# Engineering an antibody Fv against BT9727_0768

The target was the UPF0342 protein BT9727_0768 from *Bacillus thuringiensis* subsp. *konkukian*.

Target sequence: MTKNIHDVAYELQKAIAENDDFKTLKESYAAVQADAASKNLFDEFRTMQLSLQQKMMQGQEITEEDNQQAQEVVVRIQQDAKITKLMETEQRLNVVIGDVNKIIMKPLEELYSAQQQA

Starting Fv, numbered sequentially along each chain: VH: EVQLLESGGGLVQPGGSLRLSCAASGFDLLFYSMSWVRQAPGKGLEWVSSIWGYRGDTYYADSVKGRFTISRDNSKNTLYLQMNSLRAEDTAVYYCARDGLLLEEVLVGLAVWGQGTTVTVSS VL: QAVLTQPASLSASPGASASLTCTLRSGINVGKKSIYWYQQKPGSPPQYLLRYSSESKKQQGSGVPSRFSGSKDASANAGILLISGLQSEDEADYYCMIRQKMDFVFGGGTKLTVL

Folding the sequences together gives this model.
């Protein structure tokens, strides 16, 4: 019996949605969004990171003022339990997703590895 | 004390795979960007890969793109380098290094280094 | 053309000064780059020495003696590491580095011999 690849993919989607780290991520995200101070701080952090990344990608040097502003924001992030929980949960889920991707790509990796060894 | 300890090096045949680990202590990987830098025997330093920001954007040298994957596991405070389709020219000591971009002065590059782990790709 | 070019070797006497150059490729302006310097002794990982952008934008690495200093030569499009009062323990390989977007680029390294 040959399985339909799309049916199996939807089963995987269900497993991800039921994953404990995903459930924790949803709760952590909601907790941040519900607290105006935490929400504004997290938005500030994301905006700051994007701005620094764009400067670097454009070949611009990061200034001492950029550095001071970034450090100030990060210190406040570290003191916010809701945001640090969200960030930690996101990282745990990224590990899970990364593991799934390795499993999915295994047949292609094996095919190309066997070809090189021949 | 801030420390980085690489492991997972060894002897592998061309076309093989190896996963390097870099265990971090004294700081939280979530708040730092991290890099792998390698050094072939008797040669200079070559940047290999970096993982940047809390979302984990990844960057690779052209010589390793498509073959190497950098990742991290915050619950183990460990950085990884998955190396596939290895070639003789990948033979080197591999160092992990901490970039201070998120938490320290963004202008302090690669200030903390591990001791290195040796990868030898040979028949 | 290499992005960063360093002379392969340099010799100097104890107590003298050594000037190590790091020349940037045409099209990259040294005036717009922070130059990072690293020391590596045999069998050891690299150690961060200092960063130099300008006299007002520089940073000495933790525990690095003040006899190590950075500068730039705009006419040569080069960063410079100056080591004054050379000691025998300064014999090492020295690398320069720049950030290029999200990448790091190292020079080929200079082996400093103290005779």
């Amino acid at each position: 019996m040959t399985k339909n690849i799309h049916d199996v993919a939807y089963e995987l989607q269900k497993a991800i949605a039921e994953n404990d780290d995903f459930k924790t991520l949803k709760e952590s995200y909601a907790a941040v969004q519900a607290d105006a101070a935490s929400k504004n701080l997290f938005d500030e952090f994301r905006t700051m990171q994007l701005s620094l990344q764009q400067k670097m990608m454009q070949g611009q040097e990061i200034t001492e003022e950029d550095n001071q502003q970034a450090q100030e924001v990060v210190v406040r992030i570290q003191q916010d339990a809701k945001i640090t929980k969200l960030m930690e949960t996101e990282q745990r889920l990224n590990v899970v997703i990364g593991d799934v991707n390795k499993i999915i790509m295994k047949p292609l990796e094996e095919l190309y590895s066997a070809q090189q060894q021949a | 004390e801030v420390q980085l300890l690489e492991s997972g090096g060894g002897l592998v045949q061309p076309g093989g795979s190896l996963r390097l680990s870099c265990a971090a202590s004294g700081f939280d990987l979530l708040f730092y960007s991290m890099s792998w830098v390698r050094q072939a025997p008797g040669k200079g330093l070559e940047w290999v890969s970096s993982i940047w920001g809390y979302r984990g954007d990844t960057y690779y040298a052209d010589s390793v793109k498509g073959r190497f994957t950098i990742s991290r596991d915050n619950s183990k405070n460990t950085l990884y380098l998955q190396m596939n389709s290895l070639r003789a020219e990948d033979t080197a000591v591999y160092y992990c290094a901490r970039d201070g971009l998120l938490l320290e002065e963004v202008l302090v590059g690669l200030a903390v280094w591990g001791q290195g782990t040796t990868v030898t790709v040979s028949s | 053309q290499a992005v960063l070019t360093q002379p392969a070797s340099l010799s100097a006497s104890p107590g003298a000064s050594a000037s190590l150059t790091c020349t940037l490729r045409s099209g990259i302006n040294v005036g717009k780059k922070s130059i990072y310097w690293y020391q590596q002794k045999p069998g050891s990982p690299p150690q961060y020495l200092l960063r130099y952008s300008s006299e007002s934008k520089k940073q000495q690495g933790s525990g690095v003696p003040s006899r190590f200093s950075g500068s730039k030569d705009a006419s040569a499009n080069a960063g410079i590491l100056l080591i004054s009062g050379l000691q025998s323990e300064d014999e090492a390989d020295y690398y320069c580095m720049i950030r290029q977007k999200m990448d790091f680029v190292f020079g080929g390294g200079t082996k400093l011999t103290v005779l």

All structures and binding outcomes were computed predictions, not measurements.

## Heavy-chain CDR-H2 and CDR-H3

Due to heavy-chain Trp52 to Asn, Glu104 to Asp and Val106 to Thr, the predicted interaction was slightly undermined. Trp52 had rested against target Gln49 and Gln53, and Val106 against target Ile62, but neither polar replacement held a steady contact. Position 104 remained peripheral. The pose also shifted, and no single substitution could be blamed. The starting design remained the reference.

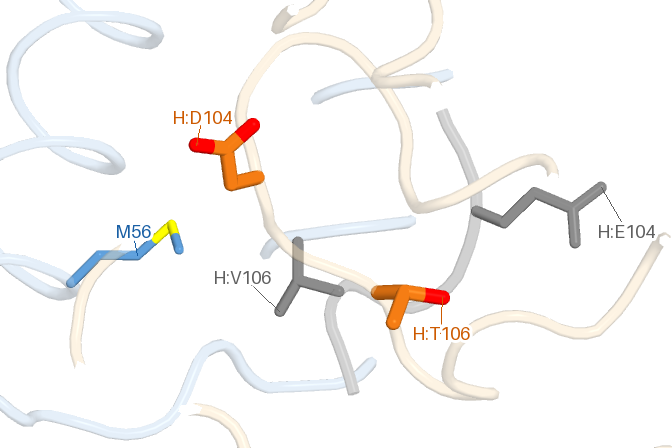
Heavy-chain Val106 to Thr and Glu104 to Asp near target Met56, with old side chains gray, new ones orange and target residues blue. Each close-up shows one of several predicted models, with close polar atoms joined by dashes; the text goes by what most predictions agree on, which may be fewer bonds.

In the model, heavy-chain Glu105 to Lys with Val108 to Phe appeared to boost binding. Neither residue at position 105 engaged the target steadily. Phe108, however, reached target Met56 and Ile62, which valine had not, and heavy-chain Leu102 gained contacts with target Asn67 and Ala70. Covering these hydrophobic side chains may have helped, although the substitutions were not separated. Both were carried forward.

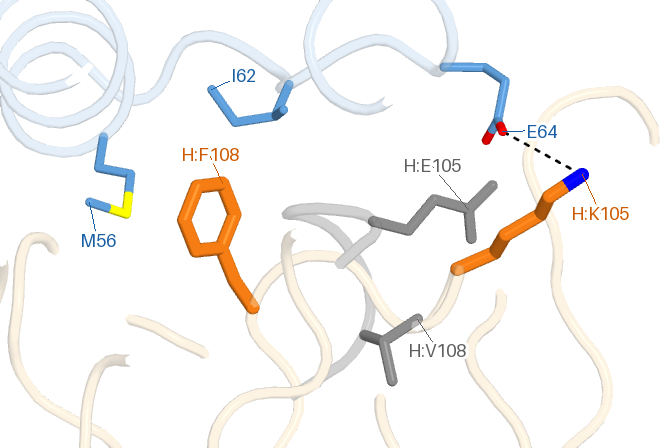
Heavy-chain Val108 to Phe and Glu105 to Lys, with target Met56, Ile62 and Glu64.

The heavy-chain Phe108 to Ile mutant showed slightly reduced predicted binding. Isoleucine, though also hydrophobic, lost the contacts with target Met56 and Ile62, probably because it lacked the ring's reach. The reference kept phenylalanine.

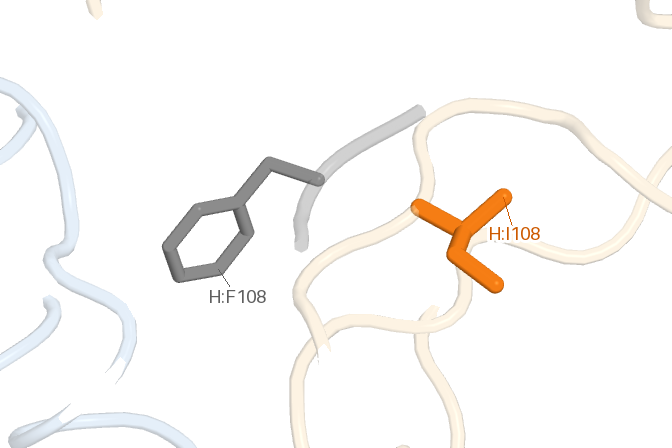
Heavy-chain Phe108 to Ile, with no target residue near enough to draw.

## CDR-H2 and its neighboring loops

When the binder underwent heavy-chain Asp57 to His and Tyr59 to Gly plus light-chain Arg99 to Leu, its complex was predicted to form far less readily. Asp57 and Tyr59 had both hydrogen-bonded to target Gln53, while Arg99 had lain against target Met56. Replacing both partners of one glutamine was a plausible cause, but the mutant could not be placed reliably, so its contacts were unknown. It was set aside.

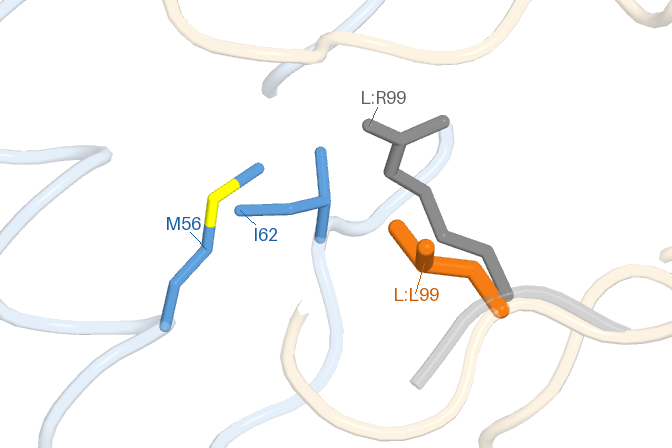
Light-chain Arg99 to Leu, with target Met56 and Ile62.

The next mutant combined heavy-chain Ser33 to Met, Gly53 to Val and Arg55 to Gly, and was predicted to bind far more tightly than the reference. Met33 only grazed target Met56, Val53 brushed target Gln49 as glycine had, and position 55 had no steady partner before or after. Target Gln49 exchanged a backbone hydrogen bond with heavy-chain Tyr54 for a bond to heavy-chain Trp52. Moving a flexible glycine along CDR-H2 may have helped the loop settle, but the contacts did not explain so large a gain. All three substitutions were kept.

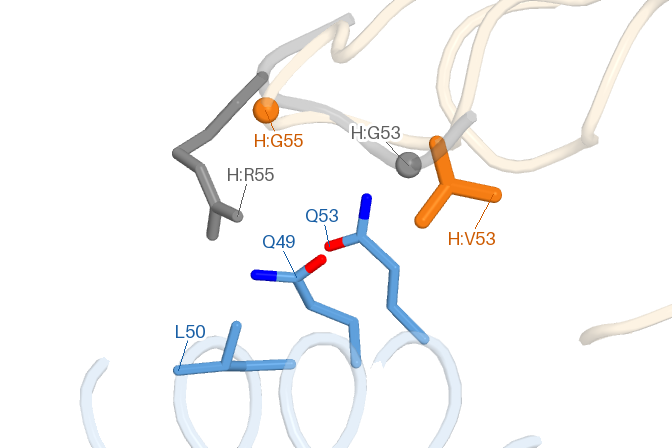
Heavy-chain Arg55 to Gly and Gly53 to Val, with target Gln49, Leu50 and Gln53.

## Heavy-chain loops along the target helices

Swapped into the reference, heavy-chain Leu103 to Asp slightly boosted predicted binding. This CDR-H3 leucine had touched target Val74, whereas aspartate merely skimmed target Asn67. Meanwhile, heavy-chain Leu102 recovered a backbone hydrogen bond to target Gln71, which perhaps outweighed the lost packing. This mutant became the reference.

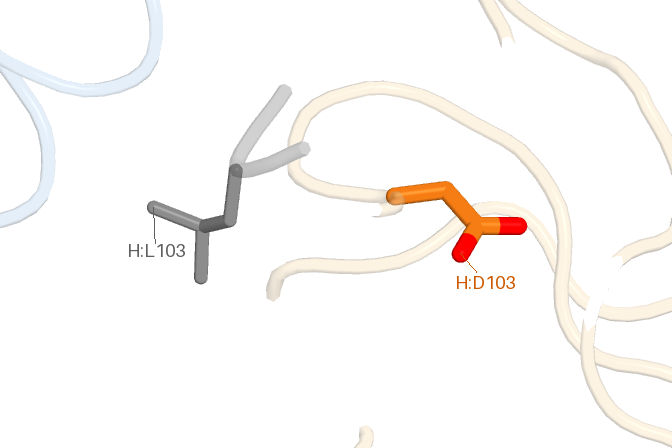
Heavy-chain Leu103 to Asp, with no target residue within drawing range.

Due to heavy-chain Tyr54 to Trp, Leu102 to Tyr and Asp103 to Gln, the modeled interaction was severely undermined. Trp54 retained tyrosine's contacts with target Phe42, Phe45, Met87 and Glu90 and added Ile83. Tyr102 gained hydrogen bonds to target Gln49 and Asn67, while Gln103 stayed marginal. These additions did not explain the decline. The larger rings may have disturbed their neighbors, since heavy-chain Phe31 lost target Phe45 and heavy-chain Trp52 lost target Leu52. The reference stood.

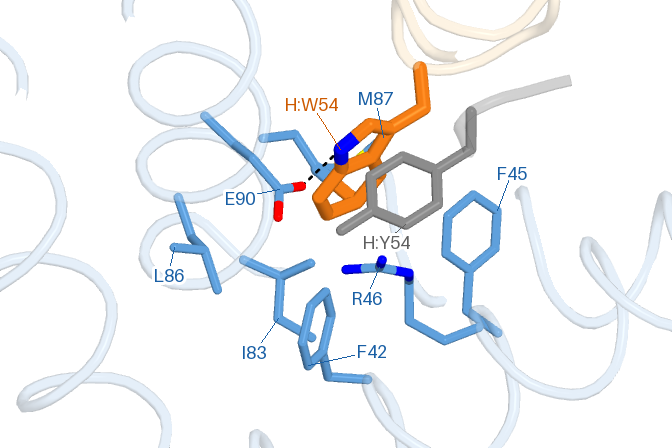
Heavy-chain Tyr54 to Trp among target residues including Phe42, Phe45, Ile83, Met87 and Glu90.

By the calculation, heavy-chain Leu102 to Ser appeared roughly neutral and was not retained. Leucine had covered target Ala70, Gln71 and Val74, whereas serine offered only a hydrogen bond to Gln71. Heavy-chain Leu101 picked up the contact with target Val74, possibly compensating for the smaller side chain.

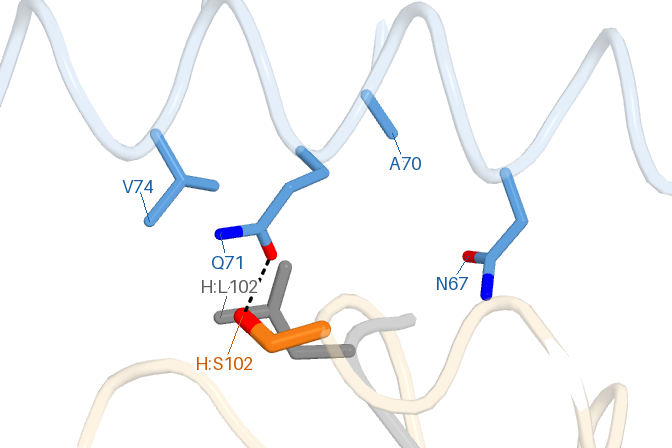
Heavy-chain Leu102 to Ser, with target Asn67, Ala70, Gln71 and Val74.

The mutant with heavy-chain Trp52 to Leu and Val53 to Arg showed greatly reduced predicted binding and was discarded. Trp52 had hydrogen-bonded to target Gln49 and lain across Leu52, Gln53 and Met56 of the same helix, while Val53 had touched target Gln49. Leucine's side chain could not donate that bond, and a long, charged arginine may have fitted poorly. With no dependable pose, both explanations remained tentative.

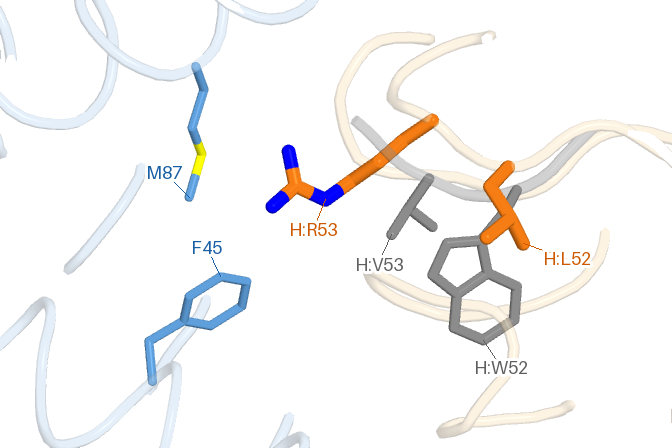
Heavy-chain Trp52 to Leu and Val53 to Arg, with target Phe45 and Met87.

When the binder underwent heavy-chain Leu102 to Gly, Asp103 to Glu and Lys105 to Glu, its complex was expected to form about as readily. Gly102 gave up leucine's packing but preserved the backbone hydrogen bond to target Gln71, again suggesting that this side chain was dispensable. Positions 103 and 105 had only brushed target Asn67, and their replacements made little or no contact. The reference was unchanged.

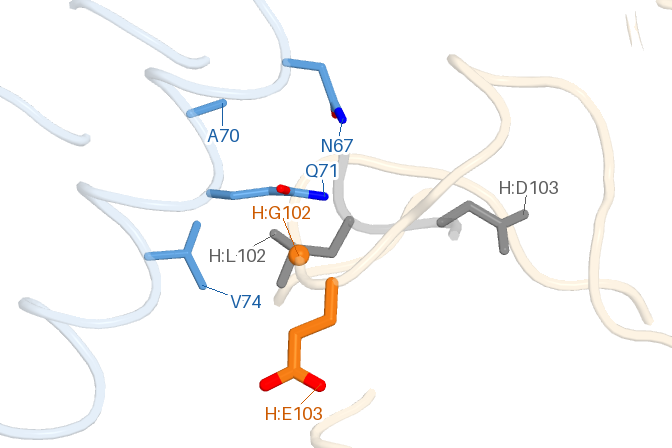
Heavy-chain Leu102 to Gly and Asp103 to Glu, with target Asn67, Ala70, Gln71 and Val74.

Heavy-chain Phe108 to Val was evaluated next, and the mutant was predicted to bind about as tightly as the reference. Valine lost the contacts with target Met56 and Ile62, while new hydrogen bonds appeared between the heavy-chain framework and target Glu109, Ser113 and Gln117. These may have compensated, or the ring may have mattered little in this background. Phe108 stayed, but did not appear essential.

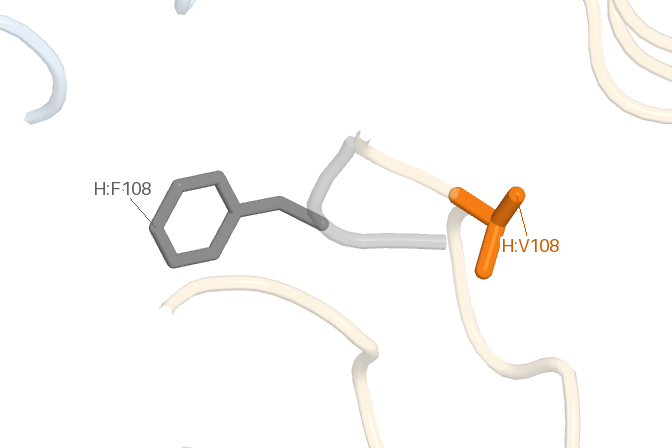
Heavy-chain Phe108 to Val, with no target residue close enough to show.

## Aromatic residues of CDR-H1 and CDR-H2

Introduced into the reference, heavy-chain Phe31 to His and Lys105 to Asn with light-chain Arg99 to Phe greatly impaired predicted binding. Phe31 had nestled among target Phe45, Val74, Ile77, Gln78 and Met87, a mostly hydrophobic patch, of which the more polar histidine kept only Gln78. Phe99 still touched target Met56 but lacked arginine's hydrogen bond to the backbone of target Gln60. The pose shifted, and new bonds from Asn105 to target Asn67 and Gln68 apparently could not offset the losses. None of the substitutions was kept.

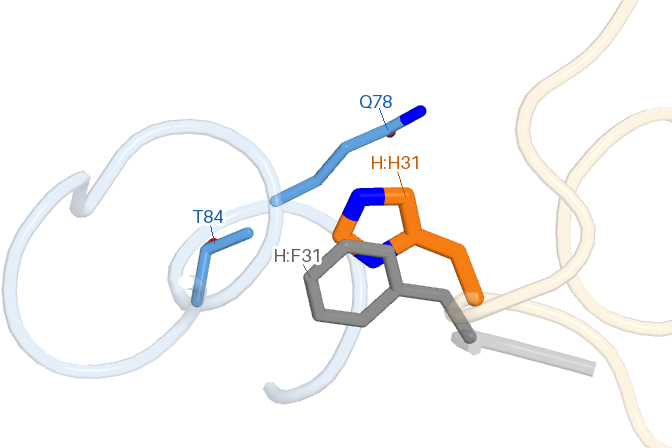
Heavy-chain Phe31 to His, with target Gln78 and Thr84.

Due to heavy-chain Phe31 to Asn and Leu107 to Thr plus light-chain Lys32 to Arg, the computed interaction was much weakened, and the reference stood. Asn31 traded the ring's packing for a hydrogen bond to target Gln78. Thr107 lost leucine's contacts with target Thr63, Glu64 and Asn67, while light-chain position 32 stayed peripheral. The pose shifted again. Both mutants at heavy-chain position 31 suggested a need for a hydrophobic side chain, although neither isolated it.

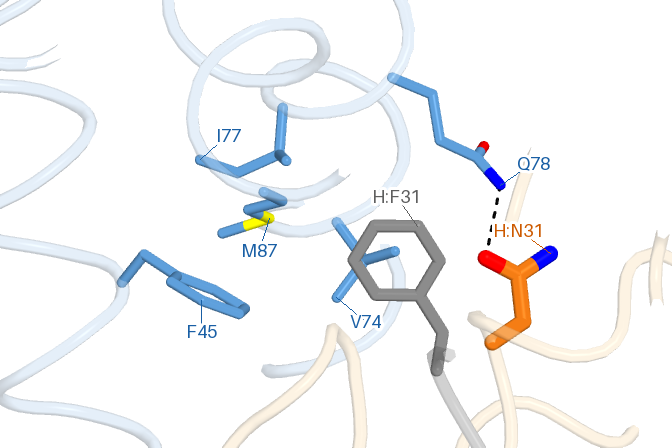
Heavy-chain Phe31 to Asn, with target Phe45, Val74, Ile77, Gln78 and Met87.

In the model, heavy-chain Trp52 to Phe appeared to compromise binding and was not adopted. Phenylalanine still touched target Gln49, Gln53 and Met56, but lost both the contact with target Leu52 and the hydrogen bond to target Gln49. This lone substitution suggested that an aromatic ring was not enough, and that tryptophan's larger surface, its NH donor or both contributed.

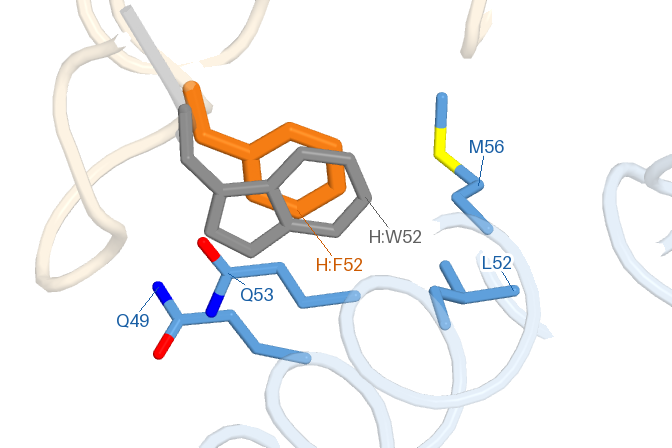
Heavy-chain Trp52 to Phe, with target Gln49, Leu52, Gln53 and Met56.

## The whole interface

The best design carried heavy-chain Ser33 to Met, Gly53 to Val, Arg55 to Gly, Leu103 to Asp, Glu105 to Lys and Val108 to Phe. Its interface was confidently modeled, and its predicted binding was far better than that of the starting Fv.

Final sequence: VH: EVQLLESGGGLVQPGGSLRLSCAASGFDLLFYMMSWVRQAPGKGLEWVSSIWVYGGDTYYADSVKGRFTISRDNSKNTLYLQMNSLRAEDTAVYYCARDGLLDEKVLFGLAVWGQGTTVTVSS VL: QAVLTQPASLSASPGASASLTCTLRSGINVGKKSIYWYQQKPGSPPQYLLRYSSESKKQQGSGVPSRFSGSKDASANAGILLISGLQSEDEADYYCMIRQKMDFVFGGGTKLTVL

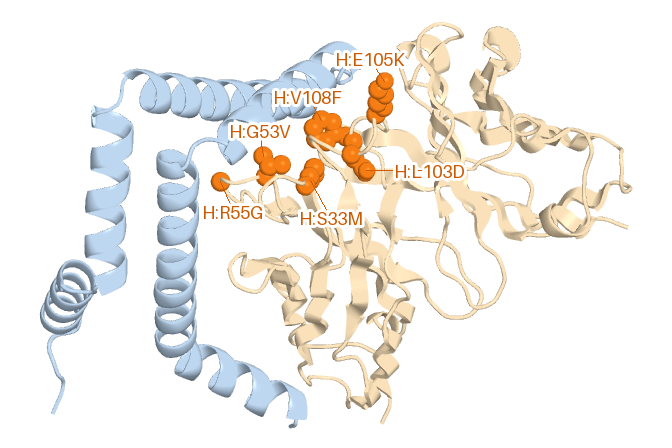
The final complex, with the target pale blue, the binder pale orange and side chains that differ from the start as orange spheres.

The predictions favored an aromatic heavy-chain core: Phe31 on the hydrophobic patch around target Val74, Ile77 and Met87, Tyr54 against target Phe42 and Phe45 with a hydrogen bond to Glu90, and Trp52 combining broad packing with a bond to target Gln49. Beside them, the favored design kept polar heavy-chain Asp57 and Tyr59 as partners for target Gln53. The largest gain came from heavy-chain Met33, Val53 and Gly55 as a set.

Around this core, heavy-chain Leu101 and Leu107 supplied nonpolar packing. Light-chain Ser34, Arg51 and Arg99 made polar links to target Glu61, Glu64 and Gln60, respectively, and light-chain Lys101 and Met102 covered target Met57, though none of these was tested alone. CDR-H3 was more forgiving, accepting small residues at heavy-chain position 102 and showing a slight preference for Asp over Leu at 103 and a context-dependent one for Phe at 108.

The predictions disfavored smaller side chains at heavy-chain position 52. They also disfavored combinations that made heavy-chain position 31 polar, replaced 57 and 59 together, or enlarged both 54 and 102, even where new contacts appeared.